Mutating an antibody Fv against an archaeal CopG-family protein

The target is an archaeal ribbon-helix-helix protein of the CopG family, or possibly one domain of it. The site comprises several helices and a short loop in its C-terminal half.

Target sequence: MSKKSVSLRLKEATLDYLTQKAEAENLSLSDVIRRLLAKAIDIDKEEKAIEMYREGKVSLGRASEIADVSIWEMEELLKERGISLQLSAESLKEGLKNIRETWKKK

Starting Fv: VH: QVQLLQSGAELVRPGSSVKISCKASGYTFTSSNMHWVKQRPGQGLEWIGQINPGIGTTHYNGNFRDKATLTADKSSSTAYMHLSSLTSEDSAVYFCARDVPGSLILAYWGQGTLVTVSA VL: DIQMTQSPASLSVSVGETVTITCRASENIRNYLIWYQQKQGKSPQLLVYAASNLVDGVPSRFSGSGSGTQYSLKINSLQSEDFGSYYCQHNDYMPLTFGAGTKLEIK

Predicted complex (target, then binder):
């Protein structure tokens, strides 16, 4: 995928921070901006996945795909946010504990 | 024992509305989401939407966005579906179904409510 | 949205035969696939979740299999109580969608 050029205006304080960071790390301003944007995009995907899972819109597997992480990483992200629902076969068995009753009445 | 008990059959006229109830017992009402499913006579199943009864958040199948409104009353452990502007295409059995939290597995179903829209 | 294509639409079979019902998803659903049985005039009843996990209380002659976009429900040595309709459904993300169903009729 080729790189494309974009232009935007930054507040002076933001530009000062980025410039100082680039100087301290011996990197170009563009390299620092690209790295920070990549990290911000990763966070954005993770937050979207967490919220969709919390809302019950997606499976755990779909959430991991949205966040672009492994299932294990997705489970850790959810645990960090205090979302501990249905992360194991034992949790699914607990949720289905009354299901036998639906078949018994046949 | 988990039970979902739905309100009785409805016979209504075109252009009117109806509100179907689904009373939950045997589990903590706010611990899982409630879903609604439509089944027209002799036809398959169509998912209508979901409500989180704890916080009131809803999500709808786009085909039902202007047709169905889902609500829940925590104090009575009852979920409701309101159907508006009824036509003959709305004649169906409507089921409520409770999921297993975190999974989107519709494990426990109500008995269904027949809605008949007749001139 | 994920489209679920279920086949066959109907079957007429004898007790003791083996039946296979298939379900195709329009995209990878990562084994988030459910099977239901519905008897005439009753609500759907959960048979299988996660493509292959048989719900407690379901007879062992039922089995689910598949991965990716292709899934199957197999009934070995069909019994008279097995007739009715069968539906697949994905539970990967909303909206949840069902296959069109398979009506299983016993000769």
């Amino acid at each position: 995928m080729s790189k494309k050029s974009v232009s935007l205006r930054l507040k002076e304080a933001t530009l000062d921070y980025l410039t100082q960071k680039a100087e301290a790390e011996n990197l170009s301003l563009s390299d620092v901006i690209r790295r920070l944007l990549a990290k911000a995009i990763d966070i954005d995907k993770e937050e979207k996945a967490i919220e969709m899972y919390r809302e019950g819109k997606v499976s755990l597997g779909r959430a991991s795909e949205i966040a672009d992480v492994s299932i294990w990483e997705m489970e850790e992200l959810l645990k960090e946010r205090g979302i501990s629902l249905q992360l194991s076969a034992e949790s699914l068995k607990e949720g289905l504990k009354n299901i036998r009753e639906t078949w018994k009445k046949k | 024992q988990v039970q979902l008990l739905q309100s009785g059959a409805e016979l209504v006229r075109p252009g009117s509305s109806v509100k179907i109830s689904c009373k939950a017992s045997g589990y903590t009402f706010t611990s899982s989401n409630m879903h609604w499913v439509k089944q027209r006579p002799g036809q398959g199943l169509e998912w209508i939407g979901q409500i989180n009864p704890g916080i009131g958040t809803t999500h709808y199948n786009g085909n039902f966005r202007d047709k169905a409104t889902l609500t829940a009353d925590k104090s009575s452990s009852t979920a409701y579906m309101h159907l508006s502007s009824l036509t003959s295409e709305d004649s169906a059995v409507y089921f409520c179904a409770r999921d297993v939290p975190g999974s989107l597995i519709l494990a426990y179903w109500g008995q269904g409510t027949l809605v008949t829209v007749s001139a | 949205d994920i489209q679920m294509t279920q086949s066959p639409a109907s079957l007429s079979v004898s007790v003791g035969e083996t039946v296979t019902i298939t379900c195709r998803a329009s995209e990878n659903i990562r084994n988030y696939l459910i099977w239901y049985q519905q008897k005439q005039g009753k609500s759907p009843q959960l048979l299988v979740y996660a493509a292959s996990n048989l719900v407690d209380g379901v007879p062992s002659r039922f089995s689910g299999s598949g991965s990716g976009t292709q899934y199957s429900l197999k009934i070995n040595s069909l019994q008279s109580e097995d007739f009715g309709s069968y539906y697949c459904q994905h539970n990967d993300y909303m909206p949840l969608t069902f296959g069109a169903g398979t009506k299983l009729e016993i000769k």

Binder residues are marked HC (heavy chain) or LC (light chain), and unmarked residues are the target's. Numbering is sequential along each chain. Every structure and outcome here is a computed prediction, not a laboratory measurement. Each candidate is compared with the baseline, the best design so far.

1. What does HC Gly102Ser do in CDR-H3? Predicted affinity decreases. The glycine's backbone hydrogen-bonds to Tyr53, while the serine candidate has no reliable pose. The loop may favor glycine's flexibility, though no contact shows this.

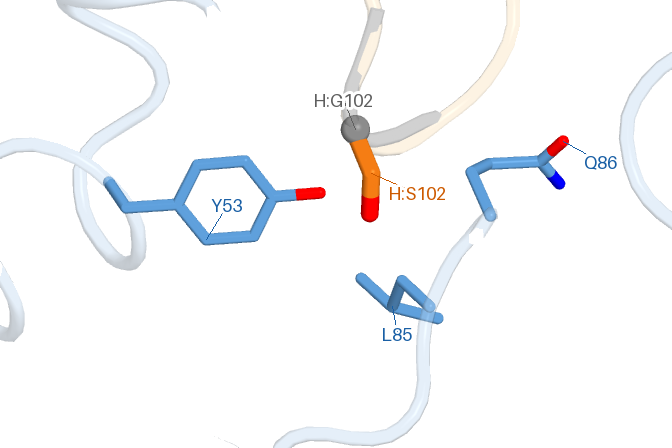
HC Gly102Ser laid onto the baseline pose near Tyr53 and Gln86, with the old side chain gray, the new one orange and target residues blue. Each close-up shows one of several predicted models, with close polar atoms joined by dashes; the description keeps to bonds found in a majority of the models.

2. How do LC Tyr32Phe, Tyr49Lys and Tyr93Asp fare together? They are expected to hurt. In the baseline, LC Tyr32 packs against Ser59 and Gly61 and hydrogen-bonds to the Gly61 backbone, LC Tyr49 meets Leu96, and LC Tyr93 lies against Val58 and Arg62. Charged groups may suit the nonpolar contacts poorly, but the new pose is uncertain and no single mutation can be blamed.

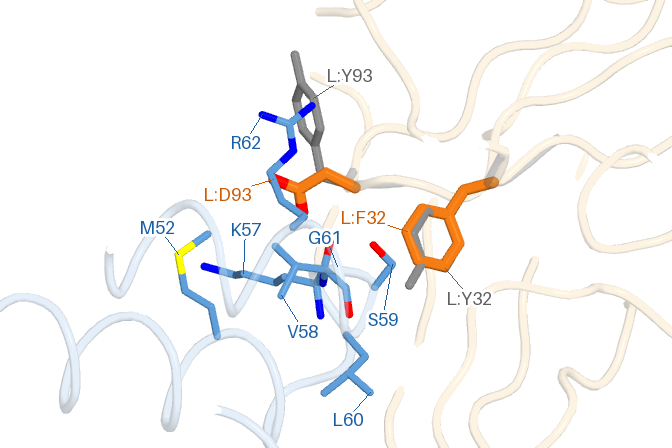
LC Tyr32Phe and Tyr93Asp laid onto the baseline pose near Val58, Ser59, Gly61 and Arg62.

3. And LC Tyr32Phe alone, in CDR-L1? Predicted affinity decreases, and the binder cannot be placed with confidence. Phenylalanine keeps the ring but lacks the hydroxyl, which suggests that the hydrogen bond to the Gly61 backbone matters.

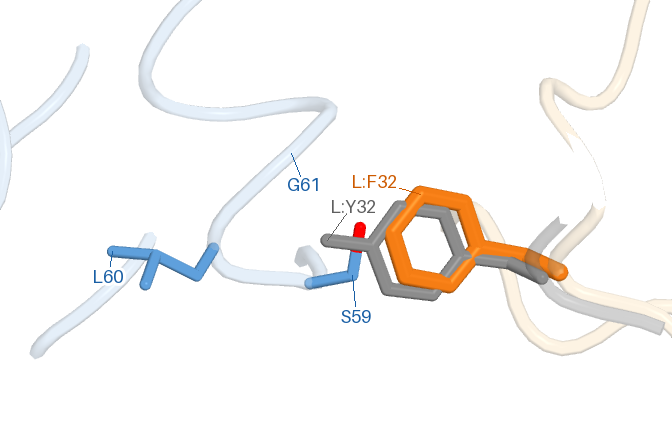
LC Tyr32Phe beside Ser59, Leu60 and Gly61.

4. What follows from LC Tyr32Trp, Tyr49Arg and Asp56Asn? The set is expected to hurt, and yields no dependable pose. It removes the hydroxyl that bonds to Gly61, puts a charge near Leu96, and neutralizes the CDR-L2 aspartate that forms a salt bridge with Arg100. Any of these could contribute.

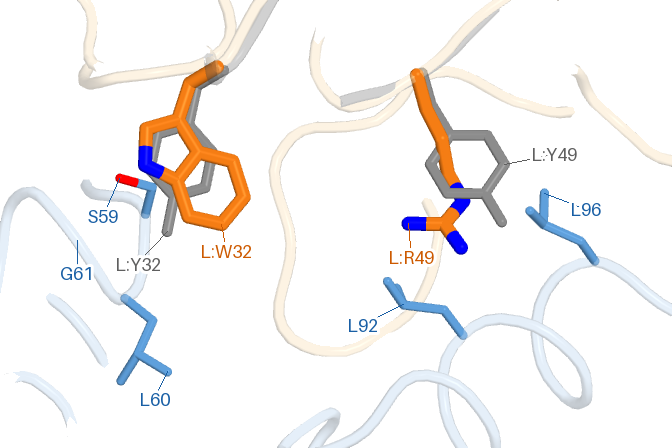
LC Tyr32Trp and Tyr49Arg laid onto the baseline pose near Ser59, Gly61 and Leu96.

5. How does HC Gly102Phe compare? Predicted affinity is about the same. The backbone bond to Tyr53 survives, and the ring packs against Tyr53, Arg54 and Ile83. A large side chain can apparently fit here, but the extra packing brings no clear gain, so glycine stays.

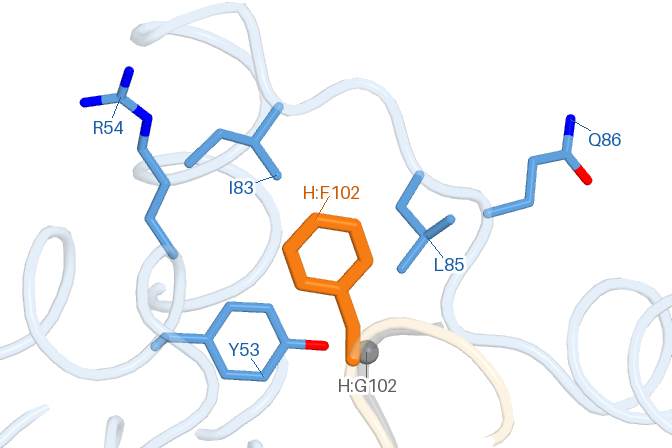
HC Gly102Phe with Tyr53, Arg54 and Ile83.

6. What about HC Gly102Val? It is expected to hurt. With no trustworthy pose, the fate of the Tyr53 bond is unknown. Bulk alone cannot be the cause, since phenylalanine fits. Valine's branching near the backbone might strain the loop, but that would not explain serine.

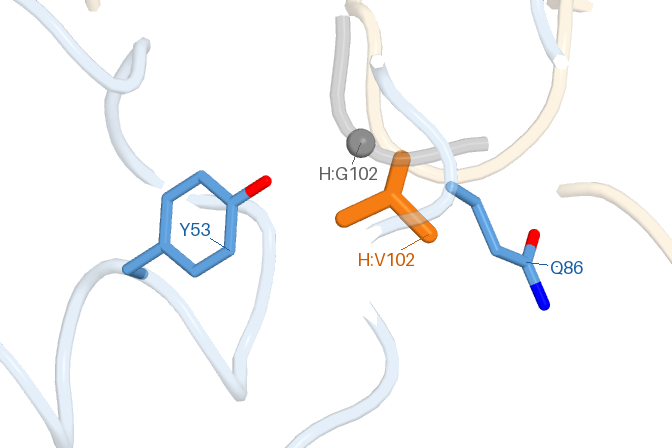
HC Gly102Val near Tyr53 and Gln86.

7. What happens when HC Arg98Glu reverses a charge at the base of CDR-H3? Predicted affinity barely moves. The arginine only grazes Gly95 and the glutamate makes no lasting contact, so charge seems to matter little in this pose. Arginine is retained.

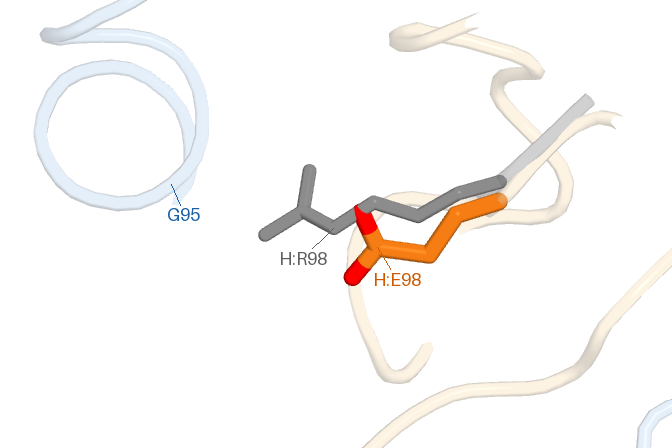
HC Arg98Glu near Gly95.

8. Where does HC Gly102Asn leave the design? It is expected neither to help nor to hurt, and is not kept. The backbone bond to Tyr53 gives way to glancing contacts with Tyr53, Ser84, Gln86 and Leu87. That bond thus seems dispensable, and contacts do not explain why asparagine is tolerated when serine is not.

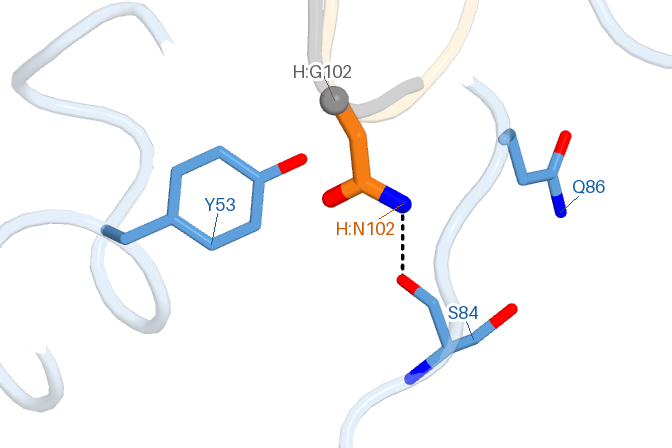
HC Gly102Asn near Tyr53, Ser84 and Gln86.

9. What comes of HC Pro101Leu and Tyr108Ser with LC Tyr32Phe? Predicted affinity decreases, leaving the pose unresolved. HC Pro101 has no steady contact in the baseline, but HC Tyr108 packs against Asn98 and Ile99 and hydrogen-bonds to their helix's backbone, a reach serine probably lacks. LC Tyr32Phe is already unfavorable alone, so the HC mutations cannot be judged separately.

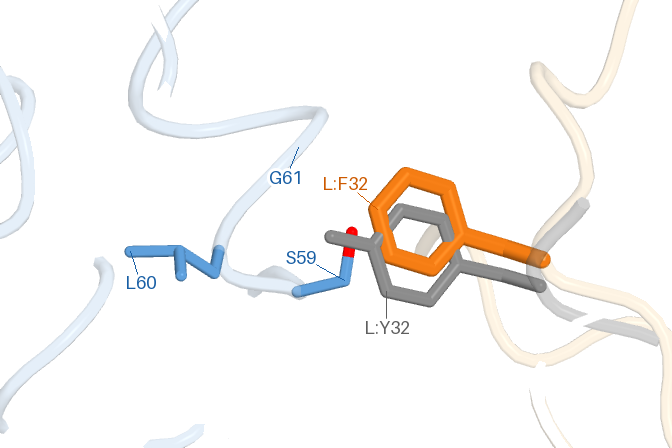
LC Tyr32Phe, one of the candidate's mutations, beside Ser59 and Gly61.

10. What is the effect of LC Arg30Glu in CDR-L1? This reversal is expected to hurt. The arginine only brushes Gly61, Ser64 and Glu65, and the new candidate has no convincing placement. Repulsion from Glu65 is plausible, since charges interact even without close contact.

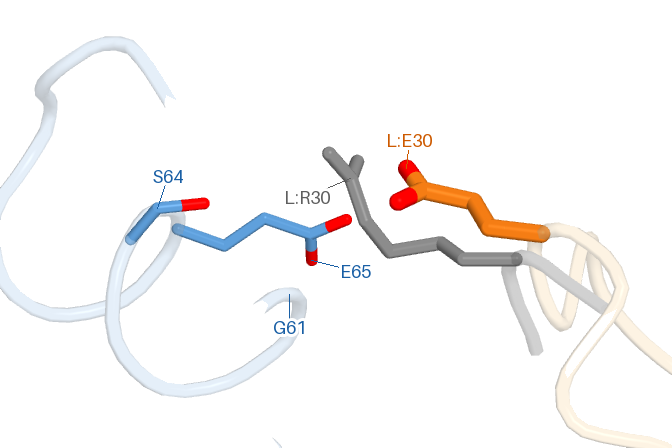
LC Arg30Glu near Gly61, Ser64 and Glu65.

11. How does CDR-H3 respond to HC Ser103Arg? Predicted affinity increases, and this candidate becomes the baseline. Serine scarcely reaches Leu92. Arginine packs against it and hydrogen-bonds to Ser91 and the backbone of Gln86, Leu87 and Ser88, while LC Tyr49 also gains contact with Leu92. A long side chain tipped with hydrogen-bond donors seems well matched to these backbone oxygens.

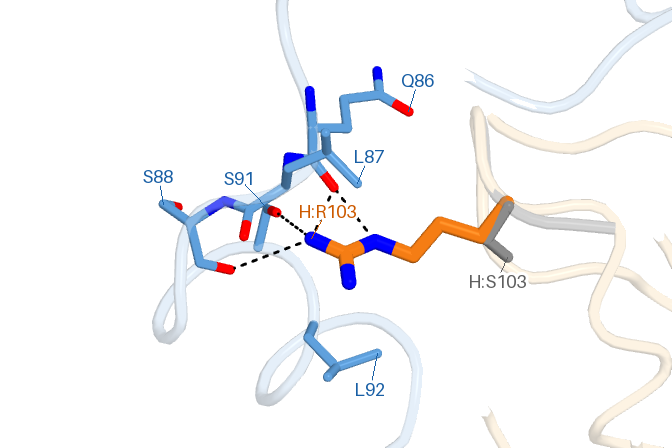
HC Ser103Arg with Gln86, Leu87, Ser88, Ser91 and Leu92.

12. What do HC Tyr108Thr, LC Asp56Phe and LC Asp92Gln do together? They are expected to hurt, and no clear pose emerges. In the baseline, HC Tyr108 lies along Asn98 and Ile99, LC Asp56 rests against Arg100, and LC Asp92 hydrogen-bonds to Ser59 and forms a salt bridge with Arg62. With all these changed at once, the cause stays open.

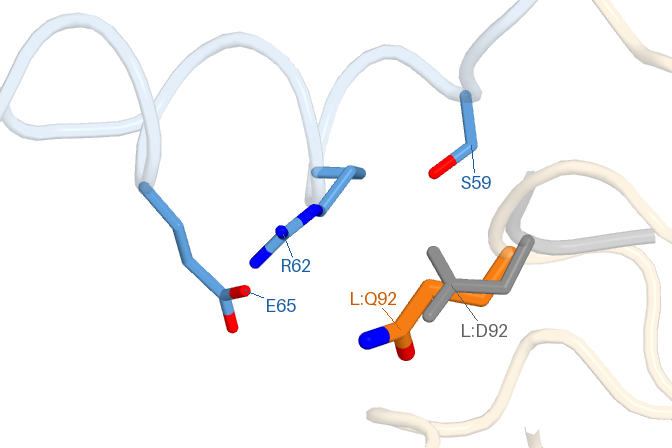
LC Asp92Gln, one of the candidate's mutations, near Ser59, Arg62 and Glu65.

13. How does HC Arg103Tyr fare? Predicted affinity decreases and the pose becomes unreliable. A stiff ring with one hydroxyl probably cannot reproduce arginine's bonds to Ser91 and the nearby backbone, so length alone appears insufficient.

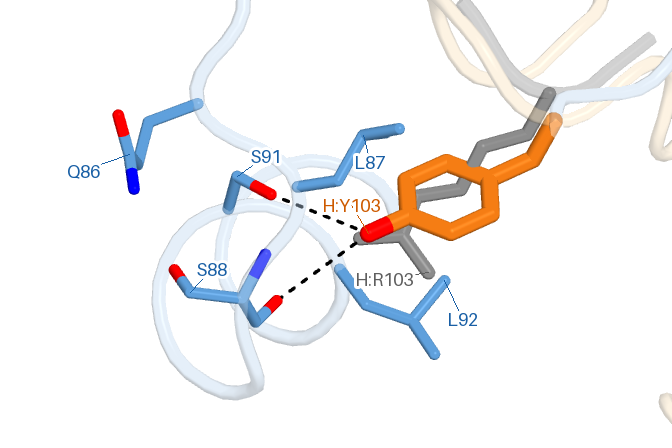
HC Arg103Tyr near Gln86, Ser88, Ser91 and Leu92.

14. What does LC Asp92Tyr do in CDR-L3? Predicted affinity increases greatly, making this the new baseline. The residue's backbone bonds to Ser59 persist, while its side-chain bond to Ser59 and its salt bridge with Arg62 disappear, as does the bridge from LC Glu27 to Arg62. Tyrosine instead packs against Gly61 and Arg62 and hydrogen-bonds to Glu65, and LC Arg30 gains a bond to Ser64. Covering the surface that glycine leaves open seems worth more than the lost charge pairs.

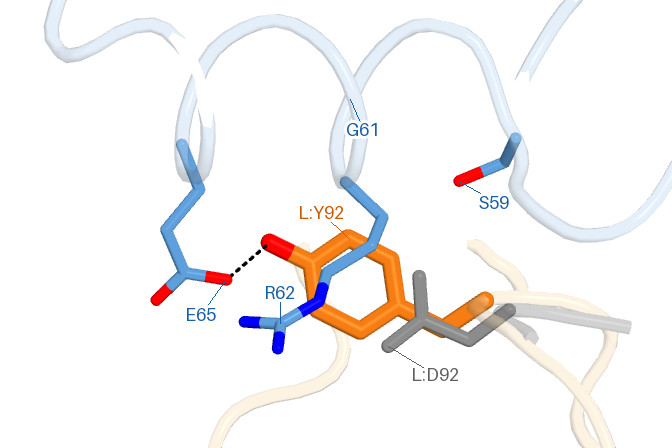
LC Asp92Tyr with Ser59, Gly61, Arg62 and Glu65.

15. And next door, LC Asn91Thr? It is expected to hurt. Both residues make only faint contact with Ser59, so the contacts offer no explanation. Asparagine may help shape CDR-L3.

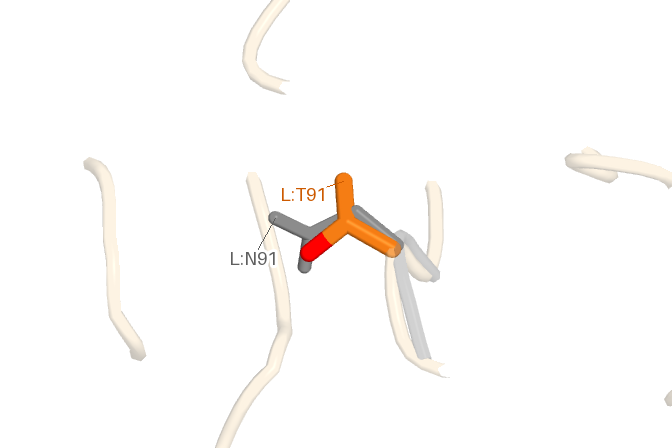
LC Asn91Thr, with no target residue close enough to be drawn.

16. What is the result of LC Val55Pro in CDR-L2? Predicted affinity is essentially unchanged, and valine stays. Both small nonpolar residues pack against Ile99 and seem to serve equally well. A bond gained between HC Gln50 and the Glu55 backbone brings no evident advantage.

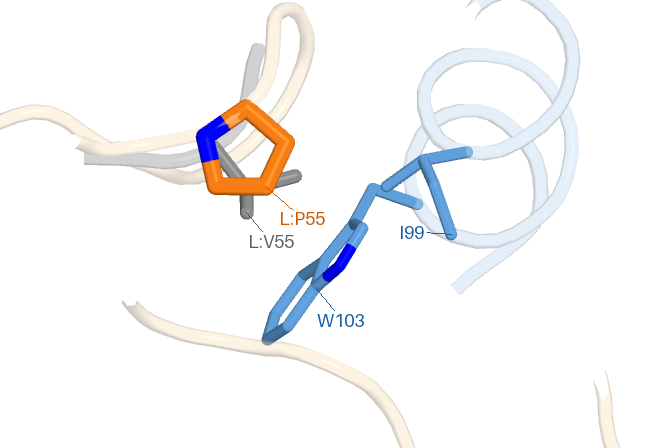
LC Val55Pro near Ile99 and Trp103.

17. How does HC Ala107Phe play out in CDR-H3? Predicted affinity holds about level, so the baseline stands. Alanine barely reaches Leu96 and Ile99, whereas phenylalanine packs against Gly95 and Ile99. However, HC Val100 shifts from Gly95 and Leu96 to Ser91, and HC Arg103 loses its bond to Gln86 as HC Pro101 gains one to Ser88. Gains and losses may cancel.

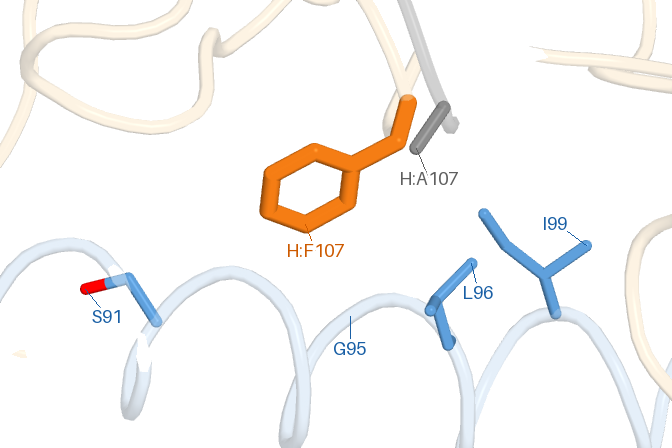
HC Ala107Phe near Gly95, Leu96 and Ile99.

18. What about HC Ser31Asp and Ala107Phe with LC Met94Val? The combination is expected to help and is carried forward. In CDR-H1, HC Asp31 packs against Leu87, where serine had no steady contact. HC Phe107 covers Leu92, Gly95, Leu96 and Ile99, and LC Val94 keeps methionine's backbone bond and packing with Lys57. Elsewhere, HC Arg98 gains a bond to Ser91 and a salt bridge with Glu94, and HC Asn33 bonds to the Glu55 backbone. HC Val100 leaves Gly95 and Leu96, and HC Gly102 releases Tyr53. Since HC Ala107Phe alone is neutral, the gain appears to need at least one companion, but no single mutation earns the credit.

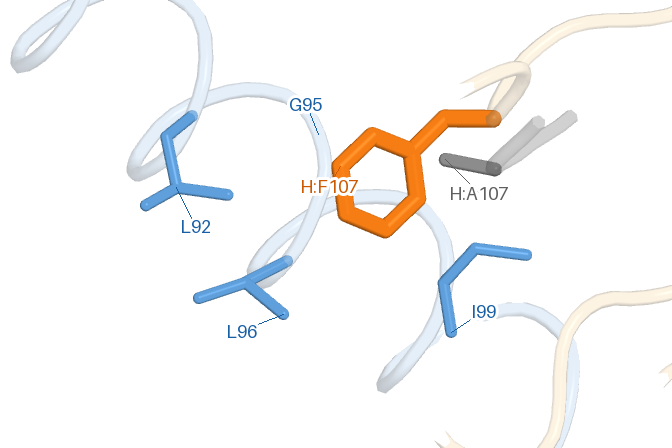
HC Ala107Phe, one of the candidate's mutations, with Leu92, Gly95, Leu96 and Ile99.

The best design overall is candidate 18, carrying HC Ser31Asp, Ser103Arg and Ala107Phe with LC Asp92Tyr and Met94Val. Its interface is modelled with confidence, and its predicted affinity is far above the starting design's.

Final Fv: VH: QVQLLQSGAELVRPGSSVKISCKASGYTFTDSNMHWVKQRPGQGLEWIGQINPGIGTTHYNGNFRDKATLTADKSSSTAYMHLSSLTSEDSAVYFCARDVPGRLILFYWGQGTLVTVSA VL: DIQMTQSPASLSVSVGETVTITCRASENIRNYLIWYQQKQGKSPQLLVYAASNLVDGVPSRFSGSGSGTQYSLKINSLQSEDFGSYYCQHNYYVPLTFGAGTKLEIK

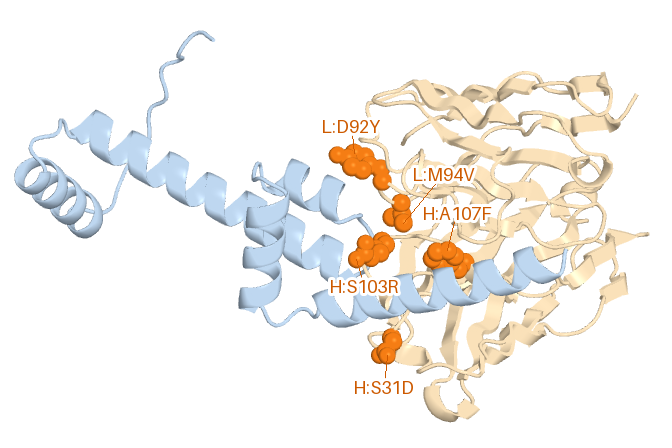
The whole final complex, with the target pale blue, the binder pale orange and side chains that differ from the start as orange spheres.

So what does this target want? From Lys57 to Glu65, the predictions favor backbone pairing with CDR-L3 and tyrosines at LC 32 and LC 92, whose rings cover Gly61 while their hydroxyls reach its backbone and Glu65. Around Ser88 and Leu92, they favor arginine at HC 103, a long, flexible hydrogen-bond donor.

Along the final helix, the modelled interface is largely aromatic and nonpolar. HC Phe107, HC Tyr108, LC Tyr49 and LC Val55 cover the face from Leu92 to Ile99, and LC framework residues surround Trp103, though these contacts are less well tested individually.

The predictions argue against phenylalanine at LC 32, glutamate at LC 30 near Glu65, threonine at LC 91, serine or valine at HC 102, and tyrosine at HC 103. They also suggest that added packing does not always pay, and that a salt bridge can be worth trading for a well-placed tyrosine.